Nanobody design against a phage tail assembly chaperone

Target, a phage tail assembly chaperone from Nitrosomonadaceae: MTQPKLKITPNPTFQGEVPIGGHGEAEPLVLQITFRHMGKKAARAWLVGMEGSERPAADTLLEIVSGVQDESGVEIPASAAVFEELMDNYPQPFADIVTAWSDFLTGARQKN

Starting nanobody, numbered sequentially rather than by an antibody scheme: EVQLVESGGGLVQAGGSLRLSCVASGITFSLLFMAWYRQPPGNERDWVATILGRNLDYADSVKGRFTVSRDNAKNTLYLQMNSLEPEDTATYYCWDFNNRIWGQGTLVTVSS

Predicted starting complex, target first:
């Protein structure tokens, strides 16, 4: 039986399921998102650095998201256009995505 | 149409406590991704604390003295400030990362 080697450097990306809250009574849109890994110290600095930022929210999301799966399970690259469409059609996709990313980095979403 | 209104500021003696409120209106989301900032007289706006889903983070200068909490039923974000020091004198603002809006601010003055 082969013993696994310790790998301290994490994979550069990870996937997670993100519910995007809908308008009113609509059910959430659940996306499979491929996130870029970031160490927790760097992630904290990234979050703090968004104070009063004039950068478009879509460009901000591209710093942490590399891909999104469509309804067929086919991954498409993340793009500003995809995020702009989400933000046009849903009440808070920026917050939903960033919250999920932070929770995955800390392990909070994987509790029970 | 989306607005944030801070309240609860005032004059307090050093060592005292205040609780600030930030009421969100025109918003259909929970207060998932919010922050408190402050601007001391004649100075730049400084980060105080962030709430991101279940994750809370604080500036070192306030850690252990300030607590952020959220009441989604009231659309209200709170900042509990204990053991206040004259250096905490500032106008306090809440910030909504999703909508990229500031509140009007509430003035806190801590006398020695």
């Amino acid at each position: 039986m082969t013993q696994p080697k310790l790998k301290i450097t994490p994979n550069p990306t990870f996937q997670g399921e993100v519910p995007i809250g809908g308008h009113g009574e609509a059910e959430p849109l659940v996306l499979q998102i491929t996130f870029r890994h970031m160490g927790k110290k760097a992630a904290r600095a990234w979050l703090v650095g968004m104070e009063g930022s004039e950068r478009p929210a879509a460009d901000t999301l591209l710093e942490i998201v590399s891909g999104v799966q469509d309804e067929s399970g086919v991954e498409i690259p993340a793009s500003a256009a995809v995020f702009e469409e989400l933000m046009d059609n849903y009440p808070q996709p920026f917050a939903d995505i960033v919250t999920a990313w932070s929770d995955f980095l800390t392990g909070a979403r994987q509790k029970n | 149409e989306v607005q944030l209104v801070e309240s609860g500021g005032g004059l307090v003696q050093a060592g005292g406590s205040l609780r600030l409120s930030c009421v969100a209106s025109g918003i259909t989301f929970s207060l998932l991704f919010m922050a408190w900032y402050r601007q001391p007289p004649g100075n730049e706006r400084d980060w105080v604390a962030t709430i991101l889903g279940r994750n809370l983070d604080y500036a070192d200068s306030v850690k252990g003295r300030f607590t952020v909490s959220r009441d989604n039923a009231k659309n209200t974000l709170y900042l509990q400030m204990n053991s206040l020091e004259p250096e905490d004198t500032a106008t306090y603002y809440c910030w909504d990362f999703n909508n990229r809006i500031w509140g009007q601010g509430t003035l806190v003055t801590v006398s020695s």

All structures and outcomes here are computed, and none has been tested in the laboratory.

Trial 1. What does G53A, in the binder's CDR2, do to the starting design? Result: predicted binding is weaker, so the starting design stays as the baseline. The glycine only grazes target T99, and with alanine the binder has no reliable placement. There may be little room for a side chain here, or the loop may need glycine's flexibility.

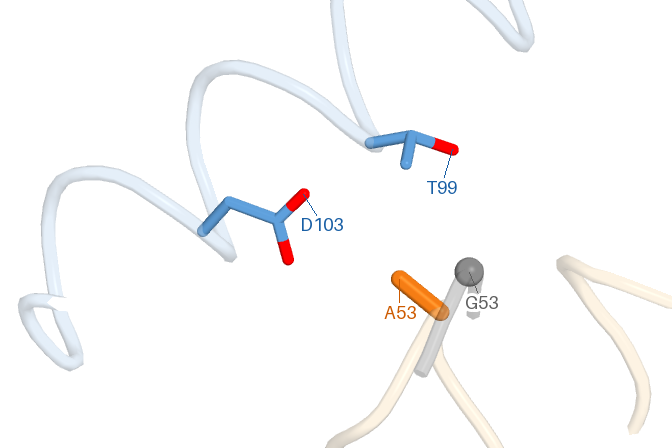
G53A near target T99 and D103, with the old side chain in gray, the new one in orange and target residues in blue. Here and below, any dashes link polar atoms that lie close in one sampled model; only those that persist from model to model count as bonds in the text.

Trial 2. How does F29Y in CDR1 compare with the baseline? Result: the variant is expected to be a stronger binder and becomes the baseline. Phenylalanine just brushes target Q92, whereas tyrosine rests against both P91 and Q92. Binder L32 also gains contact with target Q92, and binder W47 with target R44. A ring with a polar tip plausibly suits this partly polar loop.

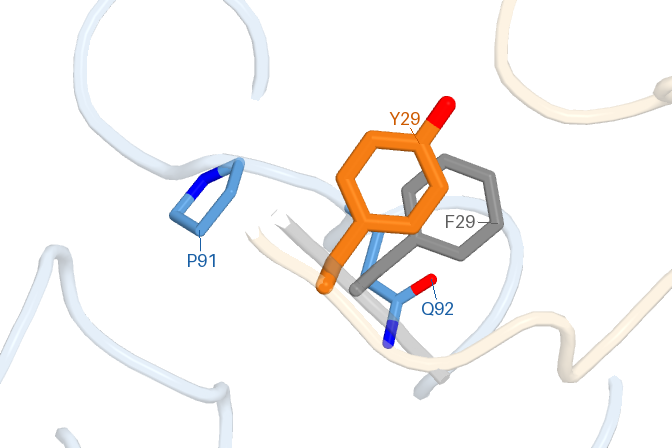
F29Y beside target P91 and Q92.

Trial 3. What follows from N98Y in CDR3? Result: predicted binding is weaker, and N98 stays. The asparagine hydrogen-bonds to the backbone of target P91 and touches Q92 and A95. The tyrosine variant cannot be placed with confidence, perhaps because a bulky ring cannot reproduce the small amide's close approach to the backbone.

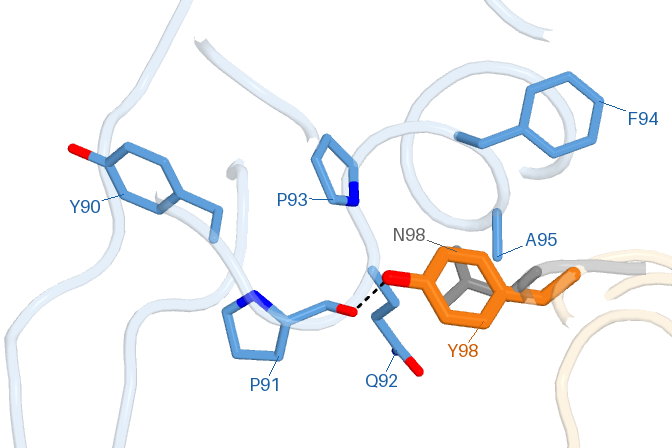
N98Y with target residues Y90 through A95.

Trial 4. How does the CDR1 pair L32I+A35F fare? Result: it is expected to be a much weaker binder and is dropped. Binder L32 lies against target Q92, A35 has no lasting target contact, and the variant has no well-defined position. Branching near the backbone at 32 or added bulk at 35 could be responsible.

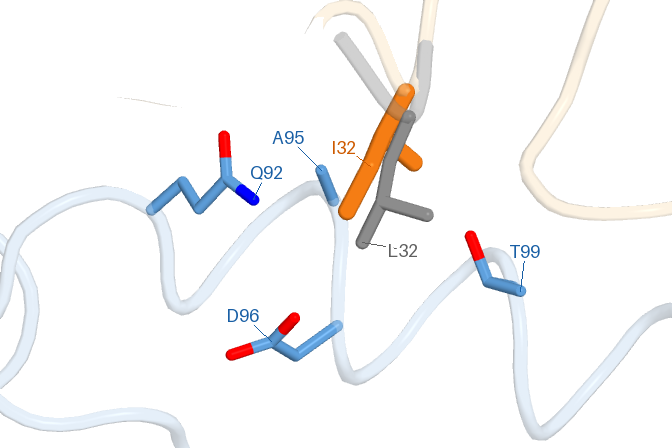
L32I near target Q92, A95, D96 and T99.

Trial 5. What is the effect of F97L in CDR3? Result: predicted binding is much weaker, so the baseline keeps F97. Its ring sits against target M50, and with leucine no dependable binding geometry emerges. Both side chains are hydrophobic, which suggests that the ring's size and flat face matter beside methionine.

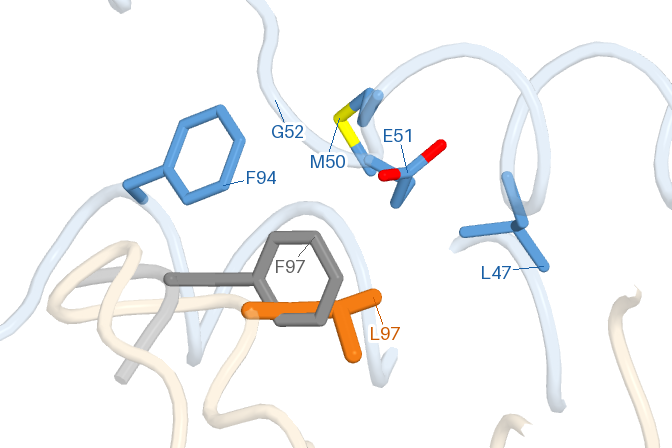
F97L near target L47, M50 and F94.

Trial 6. What happens with N55D in CDR2? Result: this is expected to be a much weaker binder, and the baseline holds. The asparagine hydrogen-bonds to target D103, while the aspartate variant finds no convincing placement. The replacement probably hurts by exchanging a neutral hydrogen-bond donor for a negative charge facing another acid.

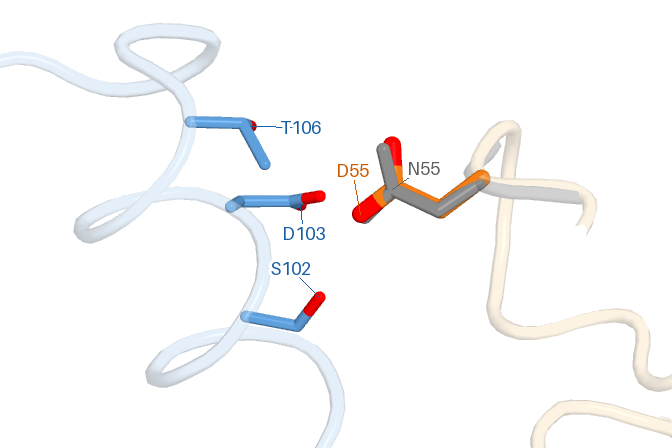
N55D laid onto the earlier design's pose, near target S102, D103 and T106.

Trial 7. How does L32F in CDR1 compare? Result: predicted binding is much weaker, and L32 remains. Leucine contacts target Q92, but with phenylalanine the complex is uncertain. Since this replacement comes alone, position 32 itself is sensitive, possibly because a rigid ring fits poorly where leucine's shape is accommodated.

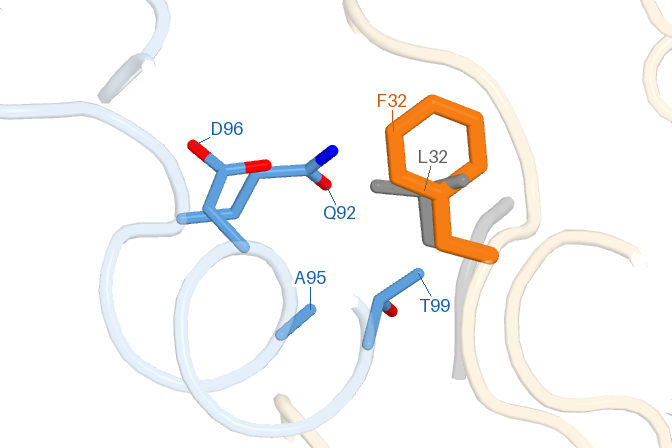
L32F near target Q92, A95, D96 and T99.

Trial 8. What does S30V+G53L, spanning CDR1 and CDR2, do? Result: the variant is expected to be a much weaker binder and is set aside. Binder S30 and G53 only skim target Q92 and T99, respectively, and the new design has no reliable placement. Crowding at 53 would agree with trial 1, although S30V may contribute.

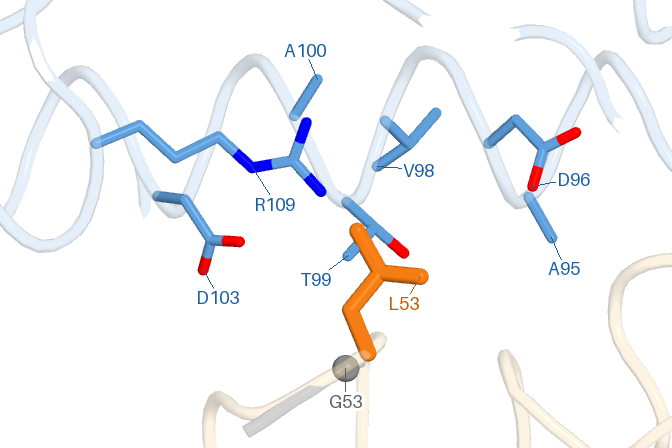
G53L laid onto the earlier design's pose, near target D96, T99 and D103.

Trial 9. What comes of F33G+N98T, in CDR1 and CDR3? Result: predicted binding is weaker, and neither replacement is kept. Binder F33 covers target L47, M50, F94, A95 and V98, whereas glycine makes no lasting contact. Threonine at 98 still touches target A95 but loses Q92 and the hydrogen bond to the P91 backbone. Binder R54 and N55 gain hydrogen bonds along target S102, D103 and T106, while binder Y58, W95 and R100 lose contacts with target R44, G52 and A57, respectively. The decline cannot be assigned to either replacement alone.

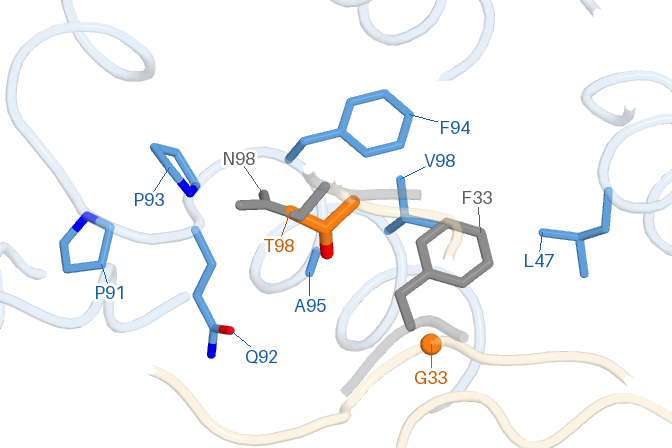
F33G+N98T with target L47, P91, Q92, F94, A95 and V98.

Trial 10. How does Y29K+R100Y, in CDR1 and CDR3, fare? Result: it is expected to be a much weaker binder, leaving the baseline unchanged. Binder Y29 rests on target P91 and Q92, while R100 hydrogen-bonds to the backbone of target S53 and R55 and touches A57. The variant cannot be positioned confidently, and losing either set of contacts could explain that.

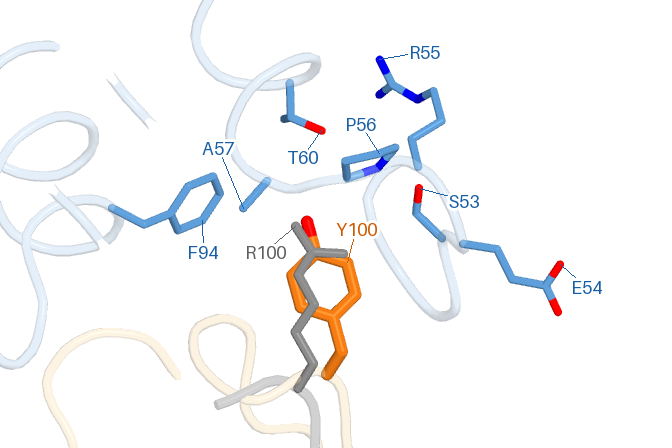
R100Y near target S53, R55 and A57.

Trial 11. What does D57L in CDR2 change? Result: predicted binding is stronger, and the variant becomes the baseline. The aspartate's salt bridge with target R44 gives way to leucine's contact with L47 on the same helix, and binder S30 gains a backbone hydrogen bond with target Q92. The hydrophobic contact may compensate for the lost charge pair, since salt bridges carry a cost in shedding water.

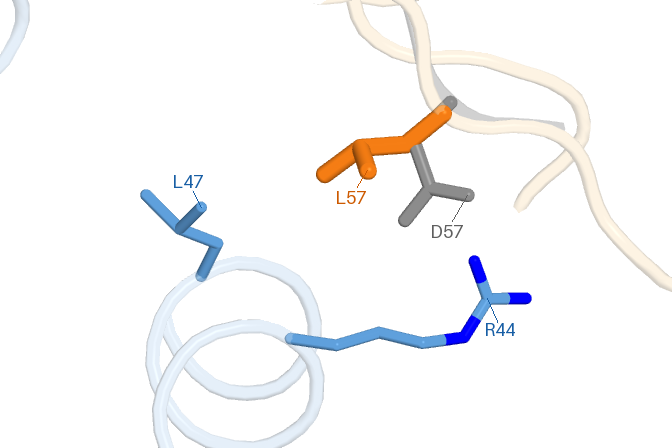
D57L beside target R44 and L47.

Trial 12. How does F33A+L57D, in CDR1 and CDR2, compare? Result: this design is expected to be a stronger binder and takes over as the baseline. Of the target patch that F33 covers, alanine touches only A95, while D57 trades the L47 contact for its original salt bridge with target R44. Binder F97 now reaches target L47, binder W95 meets target E51, and binder Y37 hydrogen-bonds to the target's V48 backbone, though binder R100 loses its bond to target S53. The design differs from that of trial 2 only by F33A, so the gain over that design belongs to alanine. Removing the ring may let its neighbors settle closer.

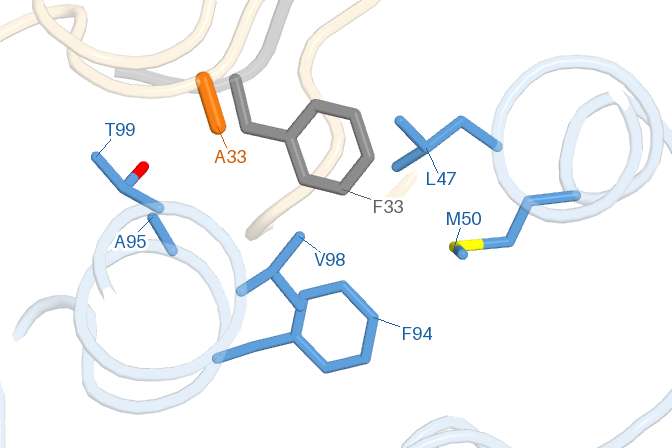
F33A with target L47, M50, F94, A95 and V98.

Trial 13. What follows from T28I+L52K, in CDR1 and CDR2? Result: predicted binding is much weaker, and both replacements are discarded. Binder T28 has no lasting target contact, whereas L52 nestles against target L47, V98 and T99. The variant lacks a credible placement. A charge in this largely nonpolar patch is a likely cause, but T28I cannot be excluded.

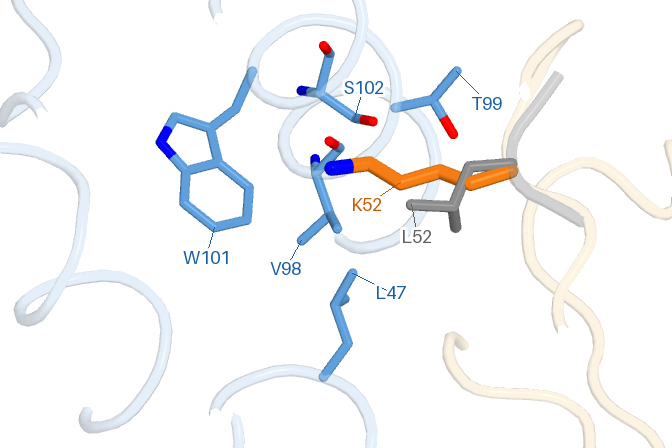
L52K laid onto the earlier design's pose, near target L47, V98 and T99.

Trial 14. What is the effect of R100L in CDR3? Result: the variant is expected to be a much weaker binder, so R100 stays. Arginine lies against target A57, while leucine only brushes R55. Binder L32 also loses target T99, and binder N98 loses its hydrogen bond to the target's A95 backbone. Arginine's reach may help seat the binder, though these few contacts do not fully explain so large a drop.

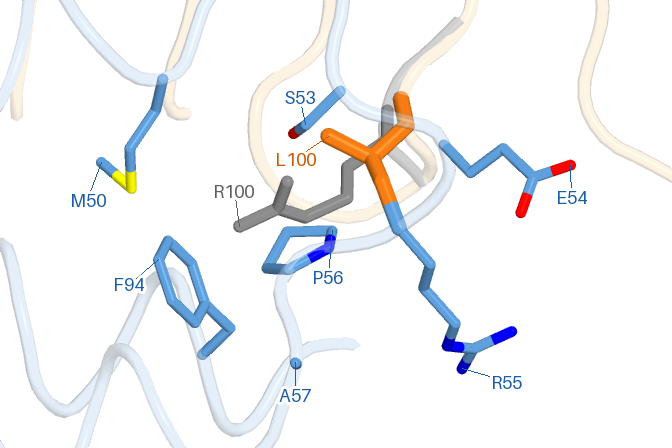
R100L near target S53, R55 and A57.

Trial 15. How does Y29F+L52E, in CDR1 and CDR2, fare? Result: predicted binding is much weaker, and the baseline stands. Binder Y29 contacts target P91 and Q92, L52 contacts target L47, V98 and T99, and the variant has no settled position. Y29F undoes the replacement of trial 2, and L52E puts a charge against nonpolar residues, so both may contribute.

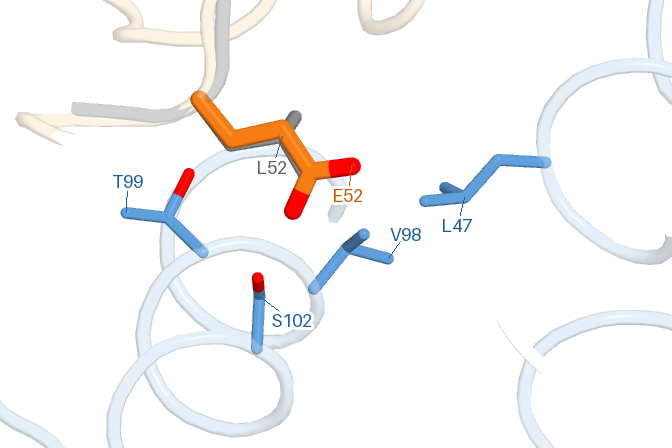
L52E laid onto the earlier design's pose, near target L47, V98 and T99.

Trial 16. What happens with N55K in CDR2? Result: it is expected to be a weaker binder and is not kept. Lysine gives up asparagine's hydrogen bond to target D103, instead bonding to S102 and leaning on T106, while binder L52 loses target V98. Despite its opposite charge, lysine may be too long to pair with D103. With trial 6, this points to a short, neutral donor.

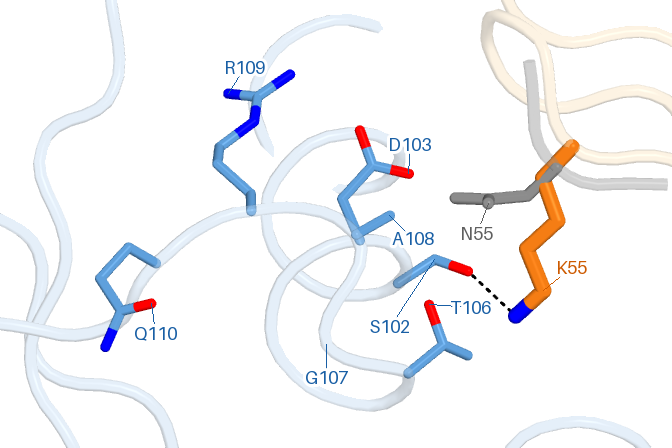
N55K near target S102, D103 and T106.

The best design overall comes from trial 12 and differs from the start by F29Y+F33A. Its predicted binding is much stronger than the starting design's, and its modelled interface is moderately confident.

Final nanobody: EVQLVESGGGLVQAGGSLRLSCVASGITYSLLAMAWYRQPPGNERDWVATILGRNLDYADSVKGRFTVSRDNAKNTLYLQMNSLEPEDTATYYCWDFNNRIWGQGTLVTVSS

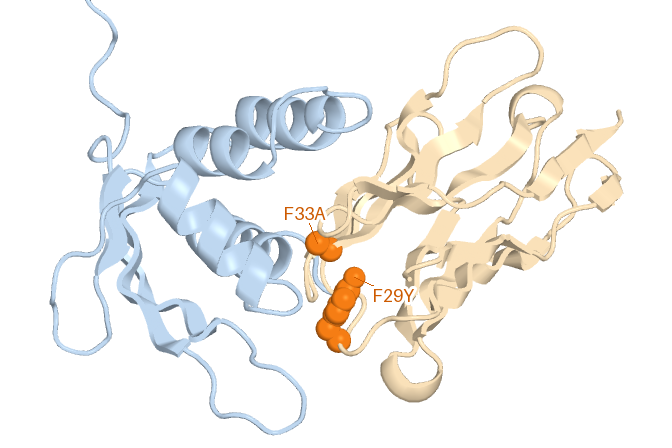
The final complex, with the target in pale blue, the binder in pale orange and the side chains that differ from the start as orange spheres.

For this target, the predictions favor hydrophobic cover over its helices, with well-placed polar groups alongside. Binder F97 supplies an aromatic ring for target L47, M50 and F94, binder L52 meets target L47, V98 and T99, and binder L32 and a small A33 share target A95. Binder Y29 suits the target's P91–Q92 loop. Short amides are favored at binder 98, for the target backbone at P91, F94 and A95, and at binder 55, for target D103. Binder R100 reaches target A57, while framework Y37, W47 and W102 and CDR3's W95 cover target R44, V48 and E51 between them. Binder 57 can pair with target R44 as aspartate or, with F33 present, meet target L47 as leucine.

The predictions disfavor enlarging binder G53, rings at 32 or 98, leucine at 97 or 100, and either charge at 55. Charges at 52 also look best avoided, though they appear only alongside other replacements.